The starting design was an 83-residue minibinder that laid its β-sheet across helices and loops of recombination protein RecR from Polynucleobacter asymbioticus.

Target: MARVEAPQDALGRLIEALRVLPGVGPKSAQRMAFYLLQHDRNGAAVLAQSLGEAVDTVGHCARCNTFSETQICSTCADGRRDPSLLCIVETPADQVMVEQTLSFKGNYFVLMGRISPLDGMGPNEIHFDRLLTRIENPDTGVPIREVVLATNFTSEGEATAHYIGEVLKAKGIKVTRIARGIPVGGELEYVDAGTLARALMDRR

Starting design: MSEEERARRLLERIARVLRRKGFKKNFEVLEAEHLKEEDADIFQLRIRSGEGEVHDIIVLYESGKLIVIDVEDPRDYRFYDLQ

A model of the two together, with the target as the first chain:
């Protein structure tokens, strides 16, 4: 029998709130809620405070779009980097992996998304207008000499790289794609630094 | 069926849907390139619109759904269902 949804109690609201997390279904959310309330109320309080603080203080870097508590993240603020070389990654975790190679000295742009016909995600969802503005009018005053496409080797990562690459090539910008030393369907986050360093050095 | 023949048939289906929806007022495909990635197909097209203008178009197709993007105007994009 279907009923008009009545206000849930605090436990029900917590269970429903936990379902916002990827991979967490109704039974998993219930188990997590019961554990927190029955066995780790201090941990629950810390979790609640940390979530609130992150929501209030973590934004996006105005230059590279990565998560940052400041308007310009520490990586973008680093004047020792080569501002003419721009590496495009899908996520902040992918950026960390490129950094761990110790081989890349340019700046980043973090898409925070991908082009996906299935999910209805297009150029807006990868913040392409911001990327184009940065490339066409860089606030460093130094023209972008090369854009390195370091999206993941998944169907959607390749499609995203192809789209960005073709648009930028049409504007006369040198574009390279990191080499396929990484397994098809693989994400950079789970690749060792040596393999990723070779993919960067062999980029085409 | 060869991959080239499969891709050609897929493009023909895509073009038929796009024409039915009025995309670029009855366009003509001048050139087409295809790239297959595991679960997706990427078509790079040069087309002439019904009004005579030439456009470079990227079509990304996956599992019955596609997005069509104008290379020279990235804000000009639309999703379609191929079914």
């Amino acid at each position: 029998m279907a009923r008009v949804e009545a206000p849930q109690d605090a436990l029900g609201r917590l269970i429903e709130a936990l379902r916002v997390l990827p991979g967490v279904g109704p039974k998993s959310a219930q188990r997590m809620a019961f554990y927190l309330l029955q066995h780790d109320r201090n941990g629950a309080a810390v979790l609640a405070q940390s979530l609130g603080e992150a929501v209030d203080t973590v934004g996006h870097c105005a230059r590279c779009n990565t998560f940052s508590e400041t308007q310009i993240c520490s990586t973008c603020a680093d004047g020792r980097r080569d501002p003419s070389l721009l590496c495009i990654v899908e996520t902040p975790a992918d950026q960390v992996m490129v950094e761990q190679t110790l081989s890349f000295k340019g700046n980043y742009f973090v898409l925070m998304g991908r082009i996906s016909p299935l999910d209805g995600m297009g150029p807006n969802e990868i913040h392409f207008d911001r990327l184009l503005t940065r490339i066409e009018n860089p606030d460093t005053g130094v023209p972008i000499r090369e854009v390195v496409l370091a999206t993941n080797f998944t169907s959607e990562g390749e499609a995203t790289a192809h789209y960005i690459g073709e648009v930028l090539k049409a504007k006369g910008i040198k574009v390279t794609r990191i080499a396929r030393g990484i397994p098809v369907g693989g994400e950079l986050e789970y690749v060792d630094a040596g393999t990723l360093a070779r993919a960067l050095m062999d980029r085409r | 069926m060869s991959e080239e023949e499969r891709a050609r048939r897929l493009l023909e289906r895509i073009a038929r849907v796009l024409r039915r929806k009025g995309f670029k007022k009855n366009f003509e495909v001048l050139e087409a390139e295809h790239l297959k990635e595991e679960d997706a197909d990427i078509f790079q097209l040069r087309i002439r619109s019904g009004e005579g203008e030439v456009h470079d178009i990227i079509v990304l197709y996956e599992s019955g759904k596609l997005i069509v993007i104008d290379v020279e105007d990235p804000r000009d994009y639309r999703f379609y269902d191929l079914q």

Binder Ile42, Ile58 and Leu60 rested on the target helix bearing Ala159, His162 and Tyr163, while binder Lys65, Ile67 and Phe79 covered the target loop from Ile115 to Met121. Binder Glu37 and Glu62 lay near like charges, target Glu158 and Glu156. Residues numbered above 83 always belong to the target.

All structures and effects on binding described here were computed, not measured in a laboratory. Each variant was made from the best design so far, called the parent sequence.

## Variant 1: L35K/E37Y/E62D

With L35K/E37Y/E62D, predicted binding remained about level with the starting design. Tyr37 lay against target Ser155 and Glu158, removing a like-charge pairing but also the salt bridge to Arg180, effects that may have cancelled. Asp62 remained near the acidic Glu156, and position 35 still only grazed His162.

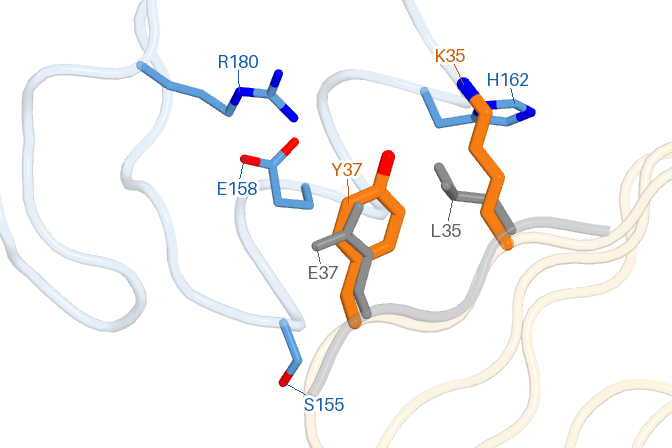
E37Y and L35K near target Ser155, Glu158, His162 and Arg180, with old side chains gray, new ones orange and target residues blue. These views use one predicted model apiece and draw its polar contacts as dashes; the text follows the consensus of the predictions, so the two can differ.

## Variant 2: S63R/D70S/P74V

The binder was changed by S63R/D70S/P74V, and predicted binding was enhanced. Arg63 rested against target Leu118, which serine had hardly reached. Ser70 made a backbone hydrogen bond with Tyr163, where aspartate had no steady contact, and Val74 kept Phe128 while exchanging Val167 for Leu132. Any of the three substitutions may have helped, and all entered the parent sequence.

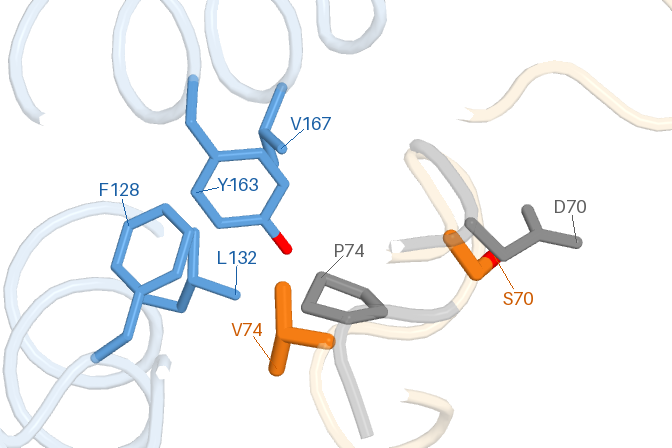
P74V and D70S near target Phe128, Leu132, Tyr163 and Val167.

## Variant 3: I58Y/R63Y/K65L

The I58Y/R63Y/K65L variant was predicted to associate less readily than the parent sequence. Tyr58 traded target Glu166 for His162 and hydrogen-bonded to the Ala159 backbone, while positions 63 and 65 kept their partners. Hydrogen bonds from binder Glu37, Asp39 and Gln44 were lost, perhaps because added bulk shifted the sheet.

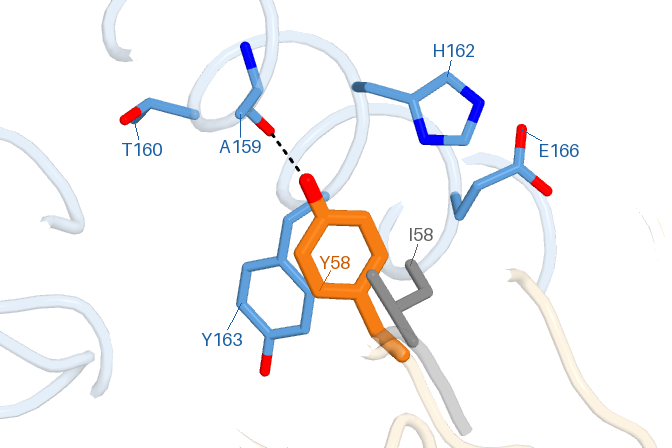
I58Y near target Ala159, His162, Tyr163 and Glu166.

## Variant 4: Q44N/E62W/V71T

Introducing Q44N/E62W/V71T compromised the modelled affinity. The shorter Asn44 kept glutamine's hydrogen bond to target His162 but lost the one to Glu166. Trp62 added contact with Ser155, and Thr71 still met Val167, though with a more polar side chain. Reach, bulk or polarity could each have been responsible.

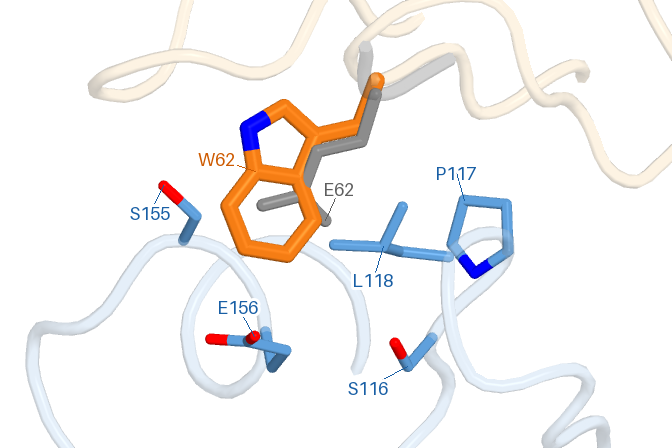
E62W near target Pro117, Leu118, Ser155 and Glu156.

## Variant 5: V71E

With V71E, predicted binding deteriorated relative to the parent sequence. Valine had made a hydrophobic contact with target Val167. Glutamate gave that up and placed a negative charge near Glu166, and binder Ser70 lost its hydrogen bond to Tyr163. Poorer packing and repulsion probably both contributed.

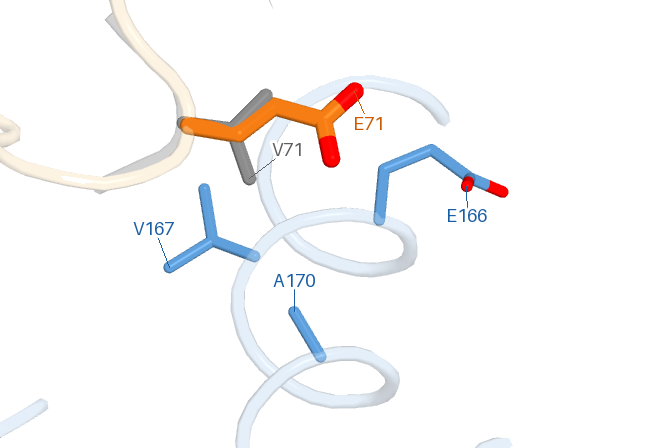
V71E near target Glu166, Val167 and Ala170.

## Variant 6: I42Y/L60V/E62M

The binder received I42Y/L60V/E62M, and computed binding was impaired. Leu60 had spanned target Ile115, Pro117 and Ala159, whereas the smaller valine reached only Pro117. Tyr42 and Met62 found new contacts, but binder Glu37 lost its hold on Ser155, Glu158 and Arg180 as the salt bridges rearranged. Thinner packing at position 60 was one plausible cause.

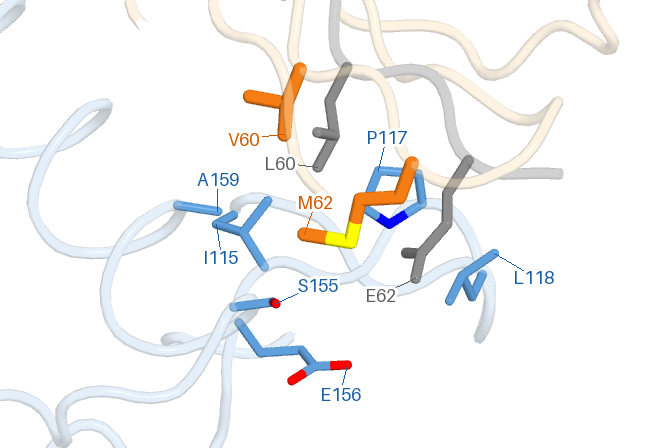
E62M and L60V near target Ile115, Pro117, Leu118, Ser155 and Ala159.

## Variant 7: E38L/S70I/Y77I

The E38L/S70I/Y77I variant was expected to associate far less readily than the parent sequence. Previously, Ser70 had hydrogen-bonded with target Tyr163, Tyr77 had covered Gly122 and Pro123, and Glu38 had only skimmed the surface. The variant could not be placed reliably on the target, so its contacts could not show which substitution mattered.

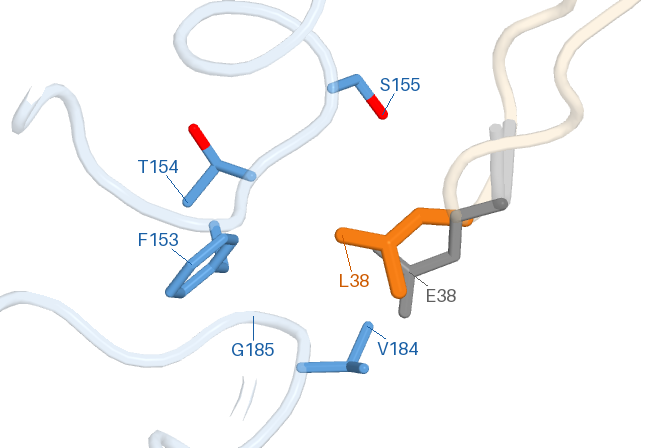
E38L with target Ser155, Val184 and Gly185.

## Variant 8: L60F/E62D

Introduced together, L60F/E62D roughly conserved the predicted affinity. Phe60 retained leucine's partners and added target Glu156, while Asp62 kept a negative charge near that same residue. Backbone hydrogen bonds to Ser155 and Tyr163 were lost elsewhere. Position 60 appeared to tolerate a ring, but the parent sequence was retained.

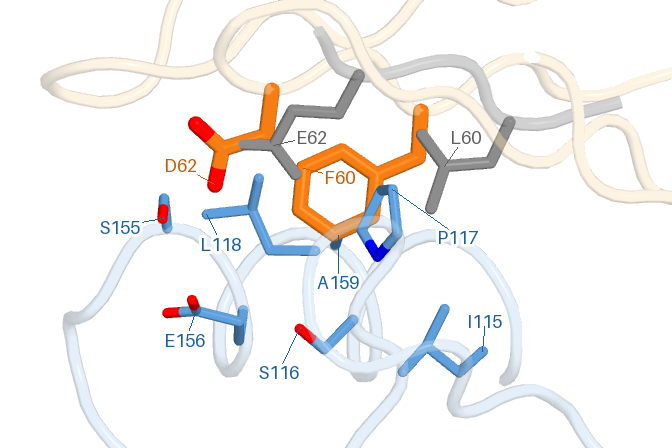
L60F and E62D near target Ile115, Pro117, Leu118, Glu156 and Ala159.

## Variant 9: K65Y/I67N

With K65Y/I67N, predicted binding deteriorated sharply. Lys65 had lain along target Pro117 and Leu118, and Ile67 against Ile115 and Pro117. No dependable binding arrangement emerged for the variant. A polar asparagine would be expected to suit this hydrophobic patch poorly, although its effect could not be separated from that of Tyr65.

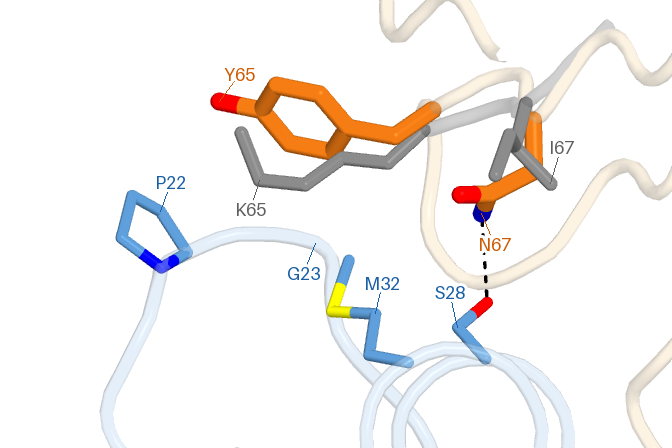
I67N and K65Y, with the old binder laid onto the new pose, near target Pro22, Gly23, Ser28 and Met32.

## Variant 10: D39Q

The binder was changed by D39Q, with essentially no net effect on modelled binding. Glutamine preserved aspartate's backbone hydrogen bond with target Ser155. Main-chain contacts often survive a change of side chain, which may explain the tolerance. The substitution was not carried forward.

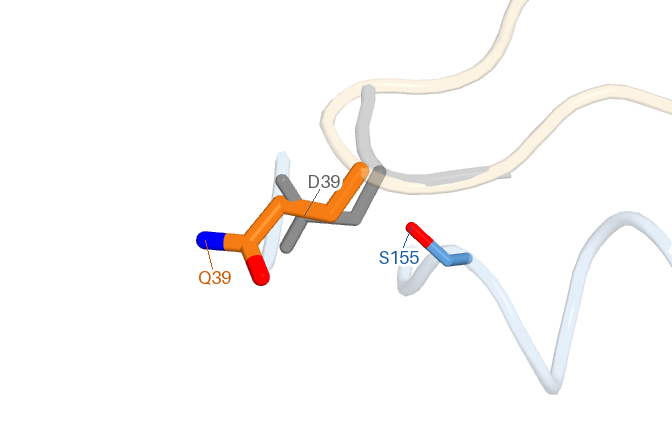
D39Q beside target Ser155.

## Variant 11: I67T

The I67T variant was predicted to associate far less readily than the parent sequence. Threonine still touched target Pro117 but no longer Ile115, and binder Asp39 and Ser70 lost backbone hydrogen bonds. Threonine is branched like isoleucine but smaller and polar, so this lone substitution suggested that hydrophobic filling at position 67 supported the wider interface.

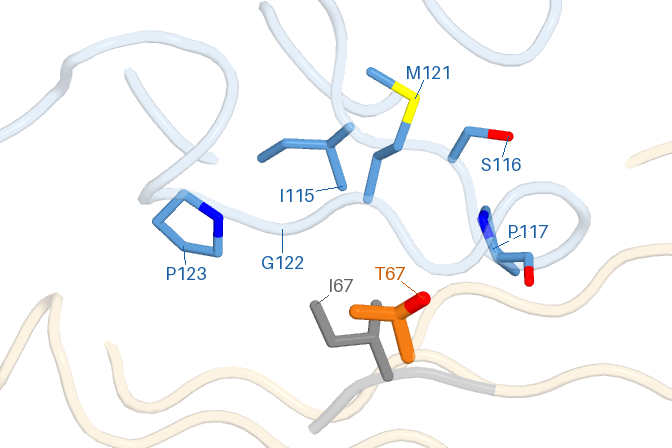
I67T near target Ile115, Pro117, Met121 and Pro123.

## Variant 12: E38G/E62Q

Introducing E38G/E62Q improved the computed affinity. Gln62 stayed against target Leu118 and replaced the like-charge pairing with Glu156 by a hydrogen bond. Gly38 made little contact, but neighbouring Asp39 gained a hydrogen bond to Ser155. Relief of repulsion was a plausible reason, though a more flexible loop may also have helped. Both substitutions joined the parent sequence.

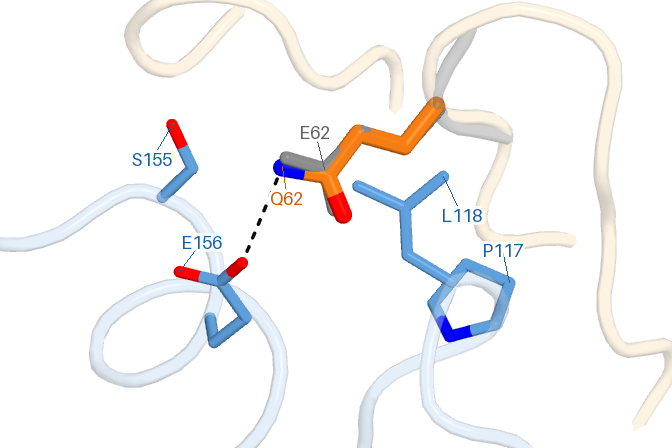
E62Q near target Pro117, Leu118, Ser155 and Glu156.

## Variant 13: E37Y/Q62R/I69F

With E37Y/Q62R/I69F, predicted binding persisted largely unchanged, and the parent sequence stood. Arg62 formed a salt bridge with target Glu156, while Tyr37 gave up the one with Arg180. Phe69 kept isoleucine's partners, but binder Leu60 and Ile67 lost contact with Ile115. The gains and losses may have balanced.

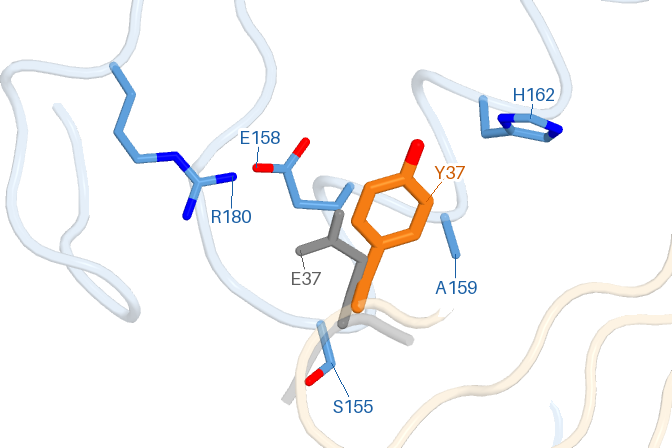
E37Y near target Ser155, Glu158, His162 and Arg180.

## Variant 14: I42N

The binder received I42N, and predicted binding was impaired. Isoleucine had rested on target Ala159 and His162, whereas asparagine kept only His162. Binder Gln44 also lost its hydrogen bond to His162, and Leu60 and Ile69 parted from Ile115. A nonpolar side chain here probably helped seat the sheet on the helix.

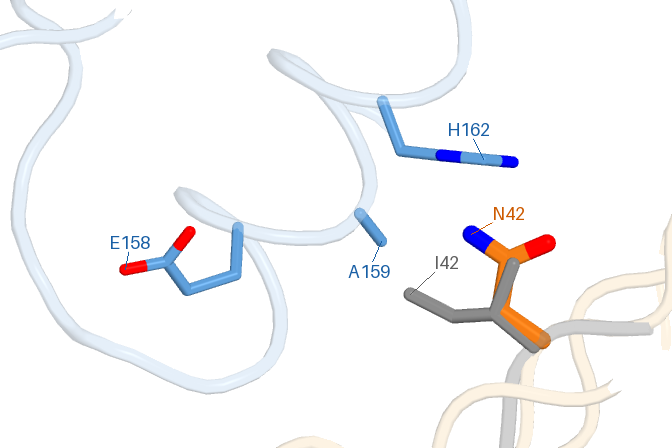
I42N near target Glu158, Ala159 and His162.

## Variant 15: I69M

The I69M variant was predicted to associate slightly more readily, and it became the parent sequence. Methionine met the same target residues as isoleucine, namely Ile115, Pro123 and Tyr163, while binder Val74 gained Val167. The flexible side chain may have fitted a little better, but the contacts did not clearly explain the small gain.

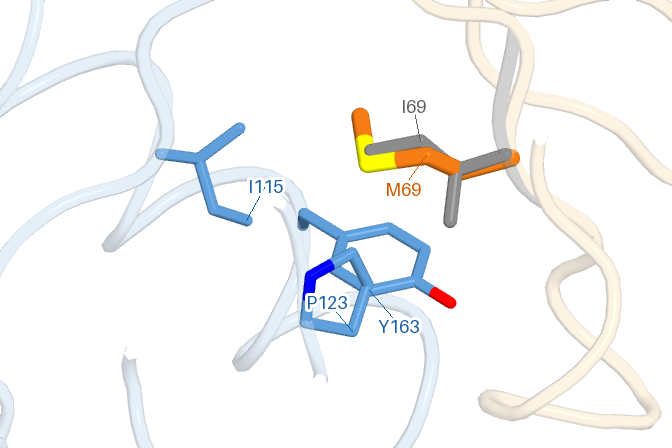
I69M near target Ile115, Pro123 and Tyr163.

## Variant 16: I58V

Introduced into the binder, I58V roughly conserved the modelled affinity. Valine kept target Tyr163 and Glu166 and also touched His162, suggesting that isoleucine's extra carbon was dispensable here. The parent sequence kept Ile58.

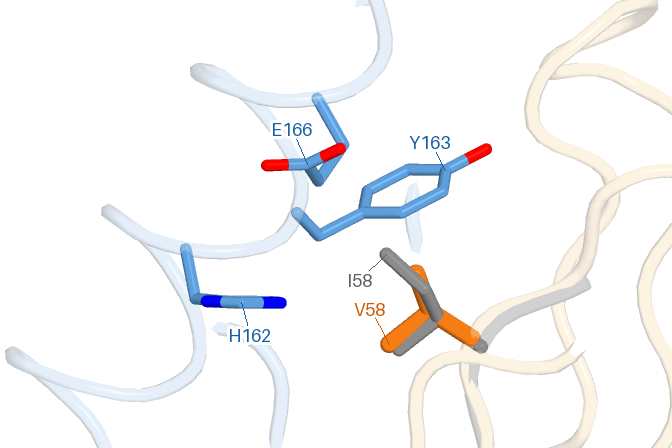
I58V near target His162, Tyr163 and Glu166.

## The design and its interface

The best design overall carried E38G/E62Q/S63R/I69M/D70S/P74V. It was predicted to bind far better than the starting design, with a confidently modelled interface.

Final design: MSEEERARRLLERIARVLRRKGFKKNFEVLEAEHLKEGDADIFQLRIRSGEGEVHDIIVLYQRGKLIVMSVEDVRDYRFYDLQ

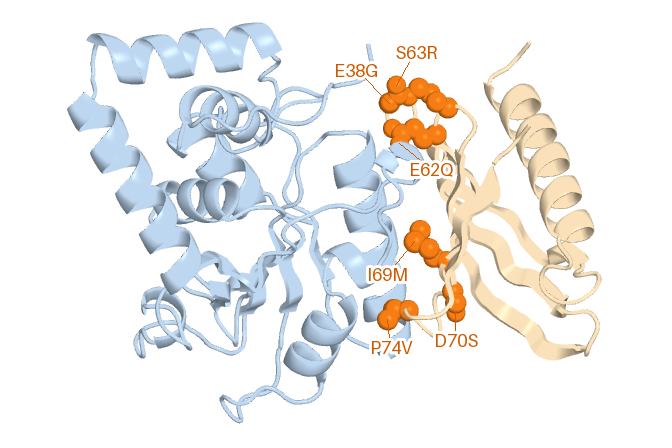
The whole final complex, with the target pale blue, the binder pale orange and side chains that differ from the start as orange spheres.

The predictions favored a hydrophobic sheet face covering target Ile115, Pro117, Ala159 and Tyr163. On the binder, this meant isoleucine at 67 and 42, leucine or phenylalanine at 60, isoleucine or valine at 58, and methionine by a narrow margin at 69. Binder Val71 and Val74 extended the nonpolar surface toward Val167, Phe128 and Leu132, while Tyr77 and Phe79 laid their rings along the stretch from Pro117 to Asn124.

Around that core, the favored design used polar side chains with enough reach: Gln44 to target His162 and Glu166, neutral Gln62 to Glu156, and Arg63 and Lys65 along Leu118. Binder Ser70 added a backbone hydrogen bond with Tyr163. The preferences at 38, 62, 63, 70 and 74 rested on grouped substitutions, so their individual contributions remained uncertain.

The predictions argued most clearly against small polar residues at binder position 67, followed by asparagine at 42 and a negative charge at 71. Tyrosine at 42 or 58, asparagine at 44 and valine at 60 warranted caution, having appeared only in combinations predicted to bind more weakly. Above all, the predictions favored keeping the hydrophobic core filled while matching the polar groups at its rim.